Designing a nanobody against a DUF1902 domain-containing protein

The target is a DUF1902 domain-containing protein from Candidatus Kaiserbacteria: MNTFEKGTVKILLYKDTESGVWYGSALEFNLTVDGDDREVVFLELSRAIKDYIVSAREIGSAALLNQEADPDLLALWYAHSENRALATPSPYTPYLAGTESIAHG

The starting nanobody, numbered sequentially along its chain, is: QVQLVESGGGLVQPGGRLRLSCAASGFTFRLFSFQWYRQSPGTERELVAAIFPYSPNTDYGDSVKGRFTISRDNAKTTVYLEMNSLKPEDTATYYCSAIRDGVKYWGRGTQVTVSS

A model of the two together, with the target as the first chain:
């Protein structure tokens, strides 16, 4: 369980296979950034995560940091990170499955 | 230049409803998180509601949960606070605030008075 000062959030960088639009998601936050440039999407996701954590601390709601992830995105995250095929096809092509720290200073 | 302008405050009877608006300008609206705060004389500012960019997430102060709803309209660059079942304890100046990259911006506030 994430706290305001400790934990991680799963990061997925992926592309809609049909449209070519890039997405970056923070899974336990249910945050999703989109755009035309993979690197811009990744940088904006990082900024959005930092602001989200600051806001969650200010609100005092740890629940905001510990939401249930979208099951399709979570499955894609595990499949990509473990180099495994999905049970069902995804409309998304994963590029990066990782984590970002909630560590406070 | 960031600008936040609240409106929709007024005098209302207990049990009544109001809708506050926060018109935002001078920045890329969709990138910011927004909050409503309130303050009564002699008290500290209290968080009422929060809404985030890139997500459906909202959260509320315990005293207003179930009665108030925050929303945003990216096309109109406006944040709303729907206030239902108003109580005398909700009497306060309500402030809109916005956050991006750790910098917080404030509106000037709008008065809500709940009285018989």
């Amino acid at each position: 369980m994430n706290t305001f000062e400790k934990g991680t959030v799963k990061i997925l960088l992926y592309k809609d296979t049909e449209s070519g639009v890039w997405y970056g998601s923070a899974l336990e936050f249910n945050l999703t950034v989109d755009g035309d440039d993979r690197e811009v999407v990744f940088l904006e996701l990082s900024r959005a995560i930092k602001d989200y954590i600051v806001s969650a601390r200010e609100i005092g709601s740890a629940a905001l940091l510990n939401q249930e992830a979208d099951p399709d995105l979570l499955a894609l995250w595990y499949a990509h990170s473990e180099n495994r095929a999905l049970a069902t096809p995804s409309p998304y092509t994963p590029y990066l499955a990782g984590t970002e720290s909630i560590a406070h200073g | 230049q960031v600008q936040l302008v609240e409106s929709g405050g007024g005098l209302v009877q207990p049990g009544g409803r109001l809708r506050l608006s926060c018109a935002a300008s001078g920045f890329t609206f969709r990138l910011f998180s927004f909050q409503w705060y309130r303050q009564s004389p002699g008290t500290e500012r209290e968080l009422v509601a929060a809404i985030f960019p890139y997500s459906p997430n909202t959260d509320y102060g315990d005293s207003v949960k179930g009665r108030f709803t925050i929303s945003r309209d990216n096309a109109k660059t406006t944040v709303y606070l729907e206030m239902n079942s108003l109580k005398p304890e909700d009497t306060a100046t309500y402030y809109c605030s916005a956050i991006r990259d750790g910098v917080k911006y404030w509106g000037r506030g709008t008065q809500v008075t709940v009285s018989s």

Every structure and binding outcome here is a computed prediction, not a measurement.

The first candidate changes the binder's tyrosine 54 to threonine. This CDR2 tyrosine rests against target Val33, Glu44 and Ala48, hydrogen-bonds to Glu44, and pairs its backbone with Thr32. Does predicted binding go up, down or stay flat?

Result: Far down, with no reliable bound arrangement. Threonine is probably too short to span the target's strand and helix as tyrosine does. The starting design remains the current lead.

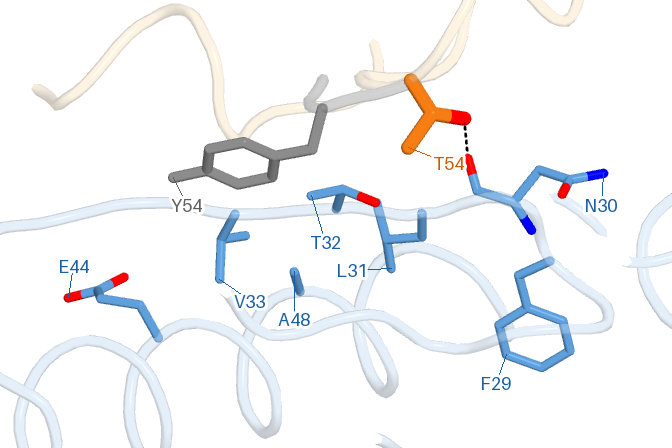
Tyrosine 54 to threonine near target Thr32, Val33, Glu44 and Ala48, with the old side chain gray, the new one orange and target residues blue. In every panel, a dashed line is a polar contact in that particular model; a bond that most other predictions lack is treated as absent in the text.

Binder Ser55 in CDR2 leans on target Leu31, while binder Arg100 in CDR3 forms a salt bridge with target Glu44 near the like-charged Arg47. Could serine 55 to glycine with arginine 100 to serine tighten the modeled hold?

Result: No, it loosens, and neither mutation is kept. Gly55 only grazes target Asn30, Ser100 hydrogen-bonds to target Asp51, and binder Arg30 takes over Glu44. Binder Asp59 also loses its bond to target Ser61. Either mutation could be responsible.

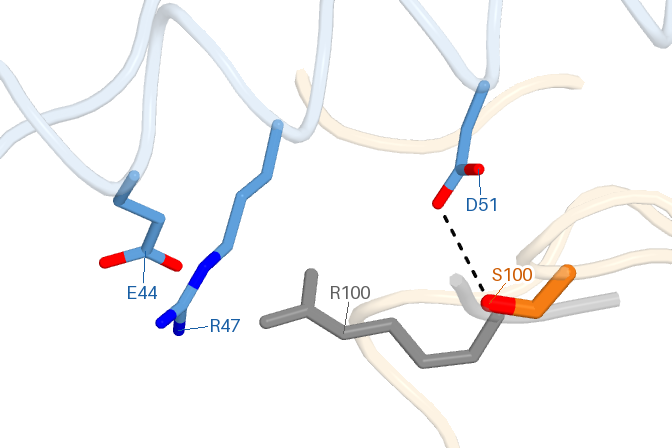
Arginine 100 to serine, with target Glu44, Arg47 and Asp51.

Binder Pro53 brushes target Leu31. Binder Asp101 makes a backbone hydrogen bond to target Asp51, though their charges match. Is a candidate with proline 53 to tyrosine and aspartate 101 to tyrosine predicted to bind more strongly?

Result: No, it appears to bind far more weakly, finding no convincing placement, and is dropped. The added rings may crowd the interface, but their effects cannot be separated.

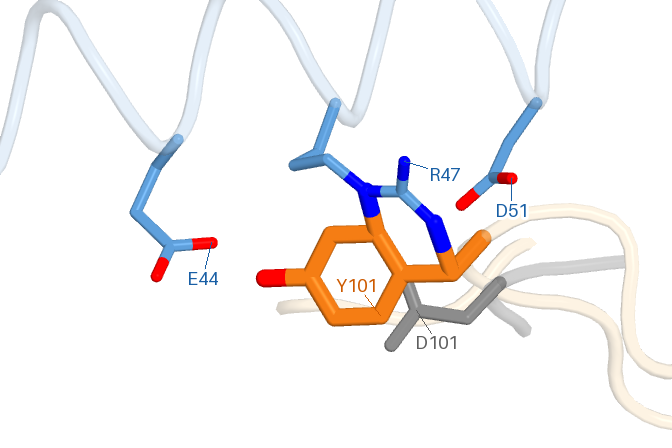
Aspartate 101 to tyrosine, with target Glu44, Arg47 and Asp51.

In CDR1, binder Leu31 makes only glancing contact with target Glu44. Which way does predicted binding move with leucine 31 to threonine?

Result: Upward, making this the current lead. Thr31 lightly meets target Glu44, Arg47 and Asp51, and a small polar group may suit those charged neighbors. Binder Arg100 now rests against Arg47 but loses its salt bridge, and binder Leu47 and Asp59 loosen from target Ile59. The contacts do not clearly explain the gain.

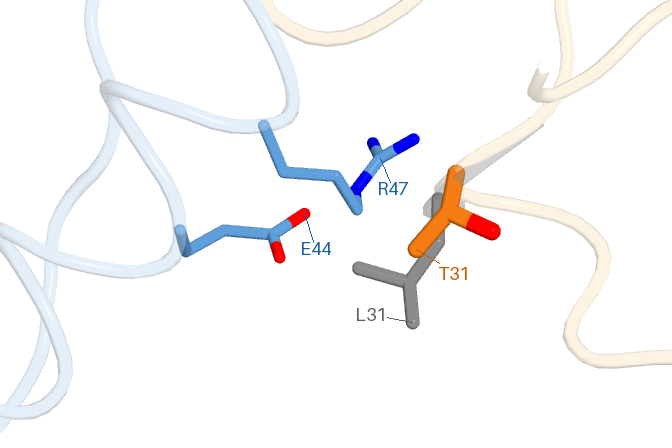
Leucine 31 to threonine, with target Glu44 and Arg47.

Binder Phe52 in CDR2 lies against target Tyr52, Ser55, Ile59 and Leu64. Binder Tyr54 keeps its earlier contacts and also covers target Leu31. Is phenylalanine 52 to glycine with tyrosine 54 to phenylalanine deleterious to predicted binding?

Result: Yes, severely, and the lead is unchanged. No dependable complex emerges. Losing the ring from a largely hydrophobic patch, losing the hydroxyl that can bond to Glu44, or both, could explain it.

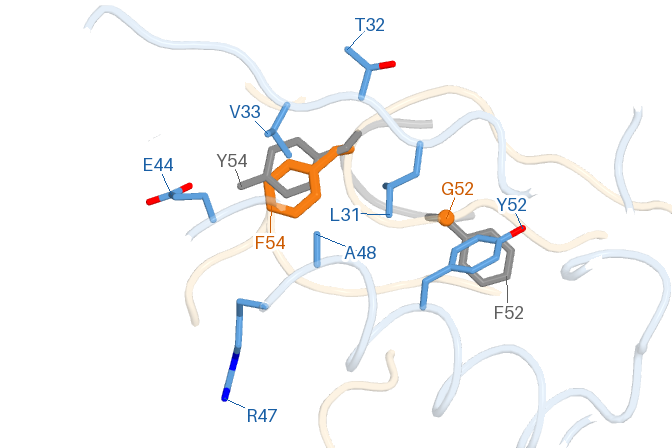
Phenylalanine 52 to glycine and tyrosine 54 to phenylalanine, with target Leu31, Val33, Glu44, Ala48 and Tyr52.

The next candidate pairs tyrosine 54 to phenylalanine with asparagine 57 to tyrosine. Binder Tyr54 hydrogen-bonds to target Glu44, and binder Asn57, also in CDR2, bonds to target Tyr52, Gln67 and the Phe29 backbone. Is predicted binding up, down or flat?

Result: Sharply down, without a trustworthy bound structure, so both are discarded. Each mutation removes a hydrogen-bonding group, and the value of the Tyr54 hydroxyl alone stays unresolved.

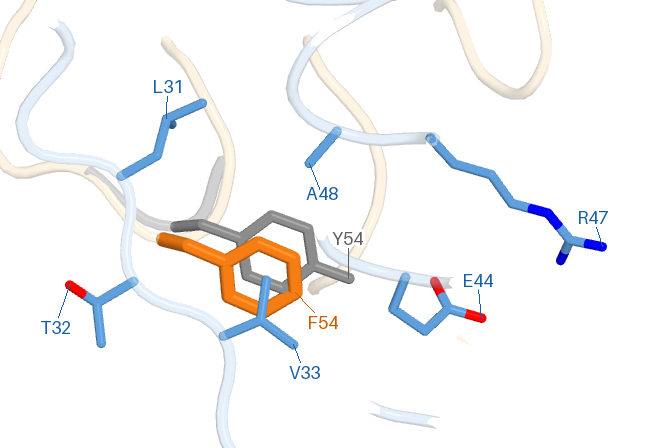
Tyrosine 54 to phenylalanine, with target Leu31, Thr32, Val33, Glu44 and Ala48.

In the current lead, binder Pro56 skims target Asn30, and binder Asp59 skims target Ile59 and Ser61. Could proline 56 to valine with aspartate 59 to leucine give a tighter predicted hold?

Result: No, a much looser one, with no settled position on the target. Neither is kept. Such light contacts explain little, though proline may help shape CDR2.

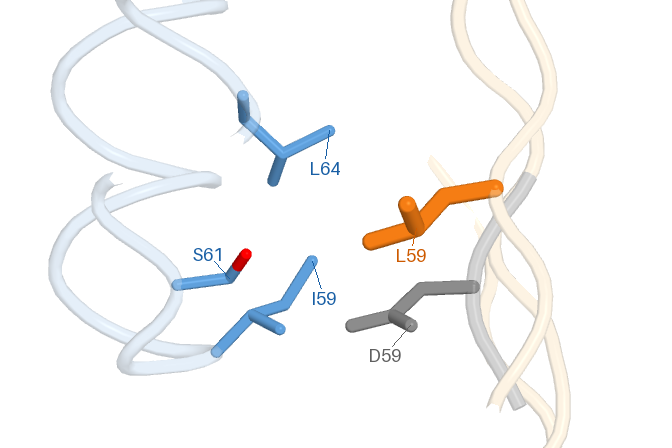
Aspartate 59 to leucine, with target Ile59, Ser61 and Leu64.

Binder Tyr54 sits among target Leu31, Val33, Glu44 and Ala48, while binder Gly102 in CDR3 just reaches target Asp51 and Val54. Is a candidate with tyrosine 54 to aspartate and glycine 102 to proline predicted to bind more strongly?

Result: No, far more weakly; it cannot be placed with confidence and is set aside. Aspartate would bring negative charge toward Glu44, and proline restricts the backbone, so either could be at fault.

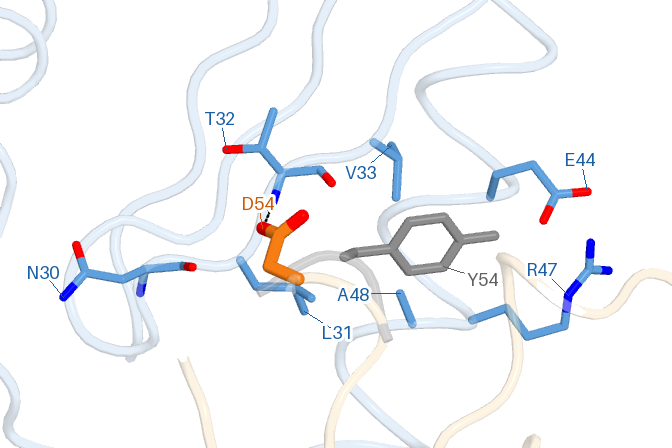
Tyrosine 54 to aspartate, with target Leu31, Val33, Glu44, Arg47 and Ala48.

Binder Tyr54 offers a ring to target Leu31, Val33 and Ala48, and a hydrogen bond to Glu44. Which direction does computed binding take with tyrosine 54 to tryptophan alone?

Result: Steeply downward, with no credible docking, so tyrosine stays. Being aromatic is apparently not enough: the site seems to need tyrosine's particular size and polar tip.

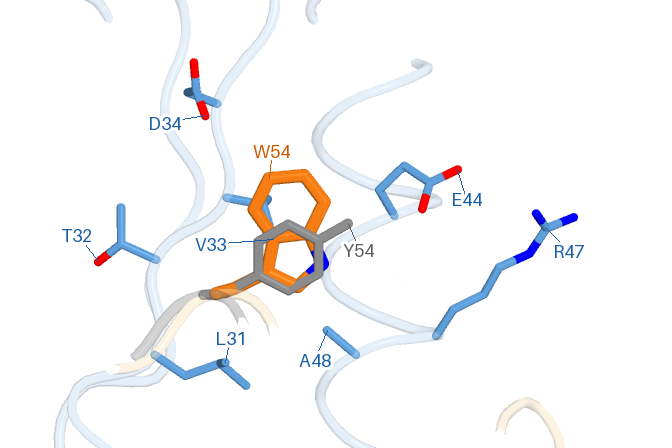
Tyrosine 54 to tryptophan, with target Leu31, Thr32, Val33, Glu44 and Ala48.

Binder Thr31 lightly meets target Glu44, Arg47 and Asp51, and binder Pro53 now has no consistent partner. Is threonine 31 to leucine with proline 53 to alanine deleterious to predicted binding?

Result: No, it is advantageous, and this becomes the current lead. Binder Leu31 grazes target Glu44, and Ala53 grazes target Leu31. In the framework, Tyr37 bonds to target Glu58 and Leu47 meets Glu58 and Ile59, although binder Phe52 slips off Ile59. Since this candidate differs from the start only by Ala53, alanine appears helpful, perhaps by letting CDR2 settle differently.

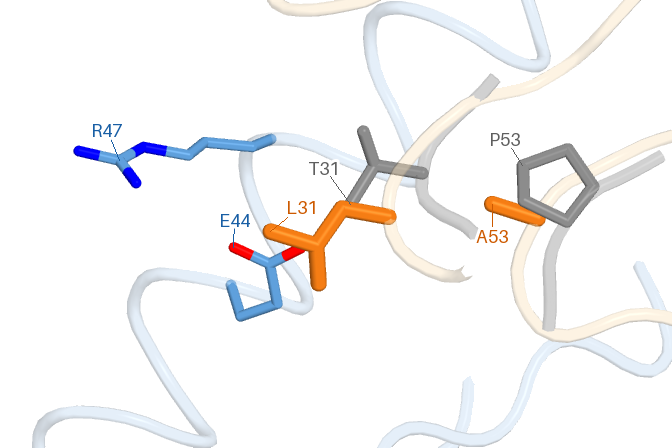
Threonine 31 to leucine and proline 53 to alanine, with target Glu44 and Arg47.

Binder Ser33 in CDR1 initially hydrogen-bonded to target Ser55 but has no lasting contact in the current lead. Up, down or flat: what is predicted for serine 33 to isoleucine?

Result: Up, and this is the new lead. Ile33 nestles against target Asp51 and Ser55, probably filling space along the helix that serine left open. Binder Asn57 gains contact with target Leu64 and trades packing for a hydrogen bond at Gln67. Binder Tyr37 and Ser55 lose their bonds to target Glu58 and the Asn30 backbone, respectively.

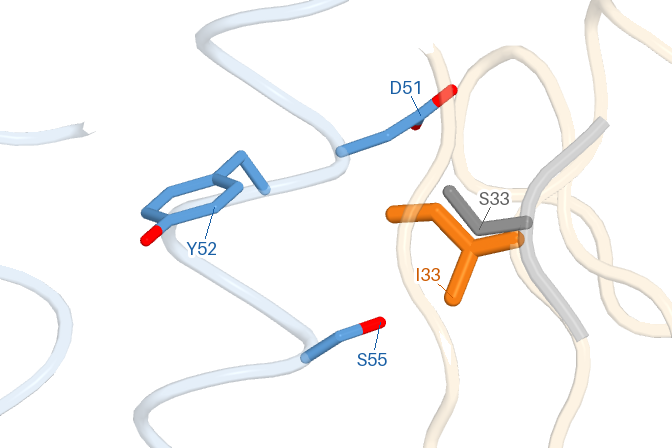
Serine 33 to isoleucine, with target Asp51, Tyr52 and Ser55.

Binder Tyr54 now lies along target Leu31, Thr32 and Val33 and reaches Glu44 and Ala48, still bonding to Glu44 and the Thr32 backbone. Could tyrosine 54 to glutamine tighten the predicted hold?

Result: No, it becomes far looser, and the lead stands. Gln54 retains the backbone bond and Val33 contact but loses Leu31, Glu44 and Ala48. Binder Phe52 picks up target Ala56, yet a flexible amide seems a poor substitute for the ring that bridges strand and helix.

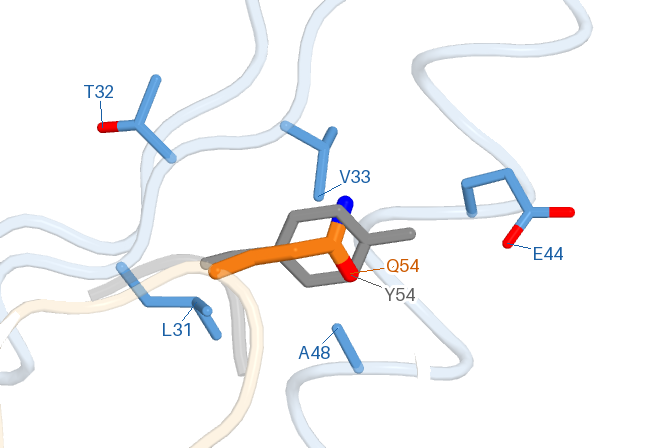
Tyrosine 54 to glutamine, with target Leu31, Thr32, Val33, Glu44 and Ala48.

While binder Tyr54 makes that bridge, binder Ile99 in CDR3 only brushes target Asp51. Is a candidate with tyrosine 54 to threonine and isoleucine 99 to valine expected to bind more strongly?

Result: No, far more weakly, and it is dropped. Thr54 meets target Leu31 and Thr32 and bonds to the Asn30 backbone, but misses the helix. Val99 skims target Asp51 and Ser55, and binder Arg30 gains a salt bridge with target Asp34. Thr54 is the likelier cause, since it also fared badly alone.

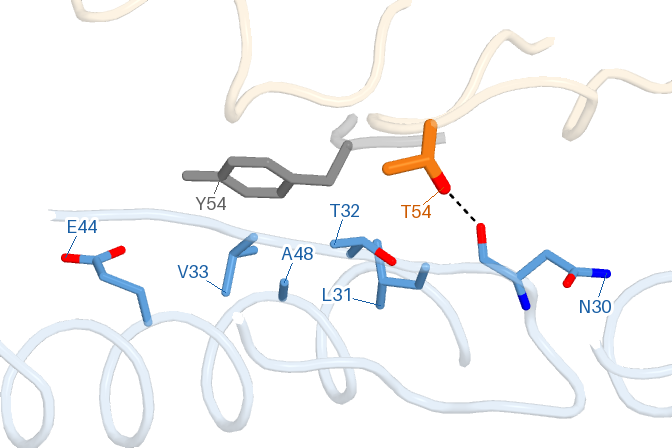
Tyrosine 54 to threonine, with target Asn30, Leu31, Thr32, Glu44 and Ala48.

Binder Lys104 in CDR3 forms a salt bridge with target Glu58. Which way does modeled binding move with lysine 104 to asparagine?

Result: Downward, so lysine stays. Asn104 finds no regular partner, presumably lacking both the reach and the positive charge to engage Glu58.

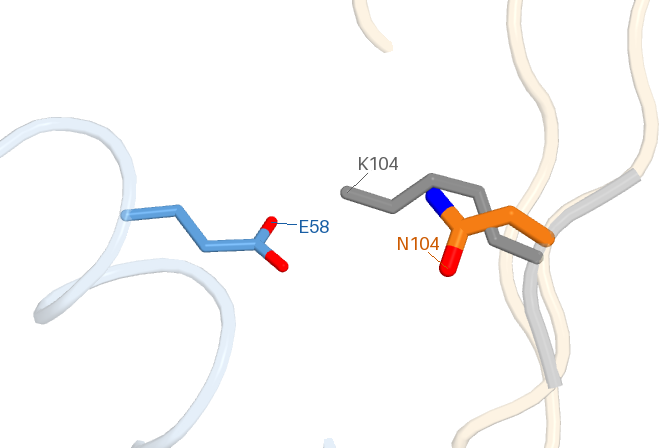
Lysine 104 to asparagine, with target Glu58.

Binder Ser55 sits in light contact with target Phe29, Asn30, Leu31 and Tyr52. Is serine 55 to methionine deleterious to predicted binding?

Result: Yes, strongly, and it is not kept. Met55 makes no stable contact. Binder Tyr54 loses its backbone bond to target Thr32 and its packing against Glu44, while binder Asn57 leaves target Leu64. The long side chain probably displaces the loop.

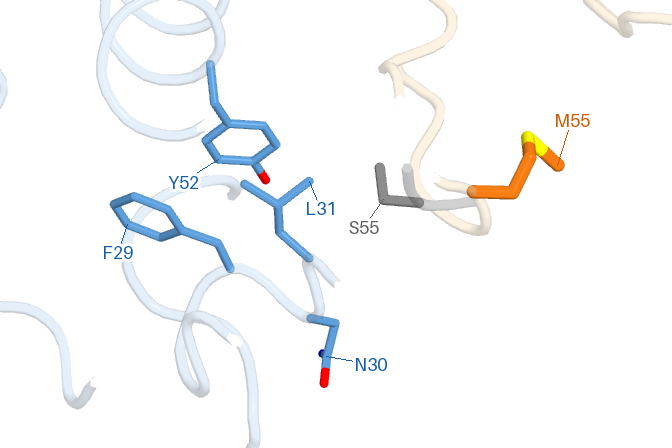
Serine 55 to methionine, with target Phe29, Asn30, Leu31 and Tyr52.

The same binder serine, beside target Phe29, Asn30, Leu31 and Tyr52, is the site of another candidate. Is predicted binding up, down or flat after serine 55 to threonine?

Result: About flat, so the lead keeps serine. Thr55 bonds to the target's Asn30 backbone and rests against Leu31 and Tyr52, and binder Phe52 gains target Ala56. A small hydroxyl-bearing residue seems to fit, but the added contacts bring no clear benefit.

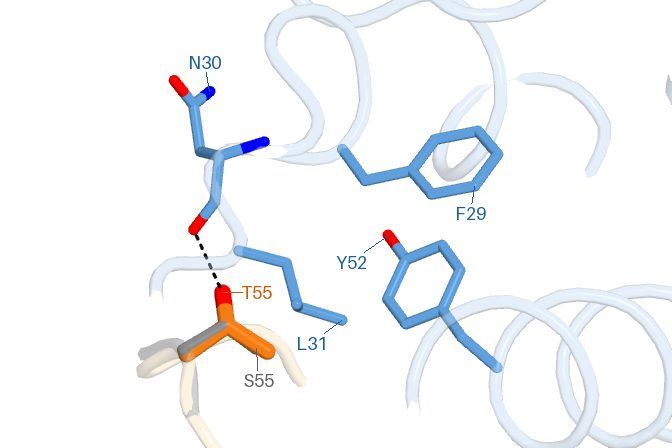
Serine 55 to threonine, with target Phe29, Asn30, Leu31 and Tyr52.

Binder Asn57 hydrogen-bonds to target Tyr52, Gln67 and the Phe29 backbone, and lies against Tyr52 and Leu64. Could asparagine 57 to histidine give a tighter computed hold?

Result: No, a much looser one, and asparagine stays. His57 contacts Leu64 and bonds to Gln67 but loses Phe29 and Tyr52. A ring probably cannot match the compact amide's bonding geometry.

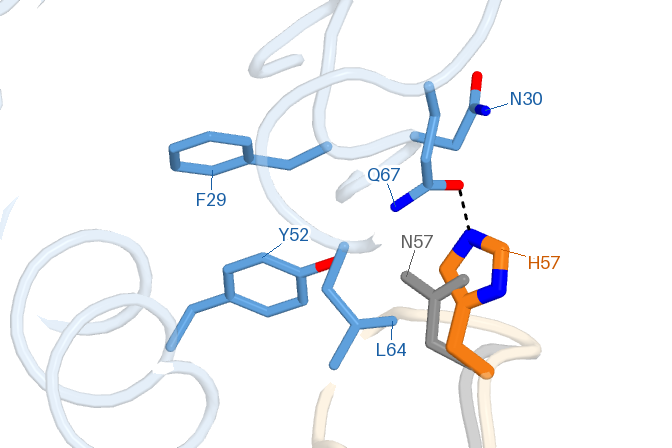
Asparagine 57 to histidine, with target Phe29, Tyr52, Leu64 and Gln67.

Binder Phe52 presses against target Tyr52, Ser55 and Leu64. Is a candidate with phenylalanine 52 to serine predicted to bind more strongly?

Result: No, it appears far weaker, with no reliable complex, and is discarded. Serine, like the earlier glycine, likely leaves this largely hydrophobic patch uncovered.

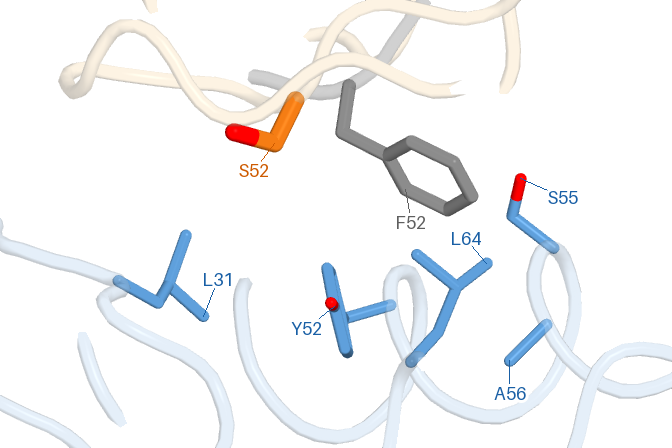
Phenylalanine 52 to serine, with target Tyr52, Ser55, Ala56 and Leu64.

The best design overall carries serine 33 to isoleucine and proline 53 to alanine, with its original Leu31 restored. It has a confidently modeled interface and is predicted to bind far better than the start: QVQLVESGGGLVQPGGRLRLSCAASGFTFRLFIFQWYRQSPGTERELVAAIFAYSPNTDYGDSVKGRFTISRDNAKTTVYLEMNSLKPEDTATYYCSAIRDGVKYWGRGTQVTVSS

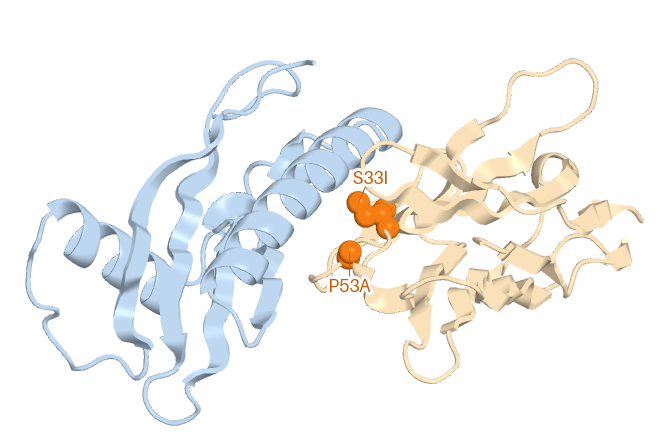
The final complex, with the target pale blue, the binder pale orange and the side chains that differ from the start as orange spheres.

For this target, the predictions favor an interface built around CDR2. Keep tyrosine at binder position 54 to link the target's Leu31 to Val33 strand with Glu44 and Ala48, phenylalanine at 52 to cover target Tyr52 and Leu64, and asparagine at 57 to bond with target Phe29, Tyr52 and Gln67. Between them, small side chains are favored: alanine at 53, and serine or threonine at 55.

Along the target's helix, the predictions favor isoleucine at binder position 33, against target Asp51 and Ser55, and a positively charged lysine at 104 for target Glu58. Binder Arg100 and Asp101 also pair with target Glu44 and Arg47 in the final model, though neither was changed alone. The predictions argue against replacing the binder's Tyr54, shrinking Phe52, lengthening residue 55, putting a ring at 57 or removing the charge at 104.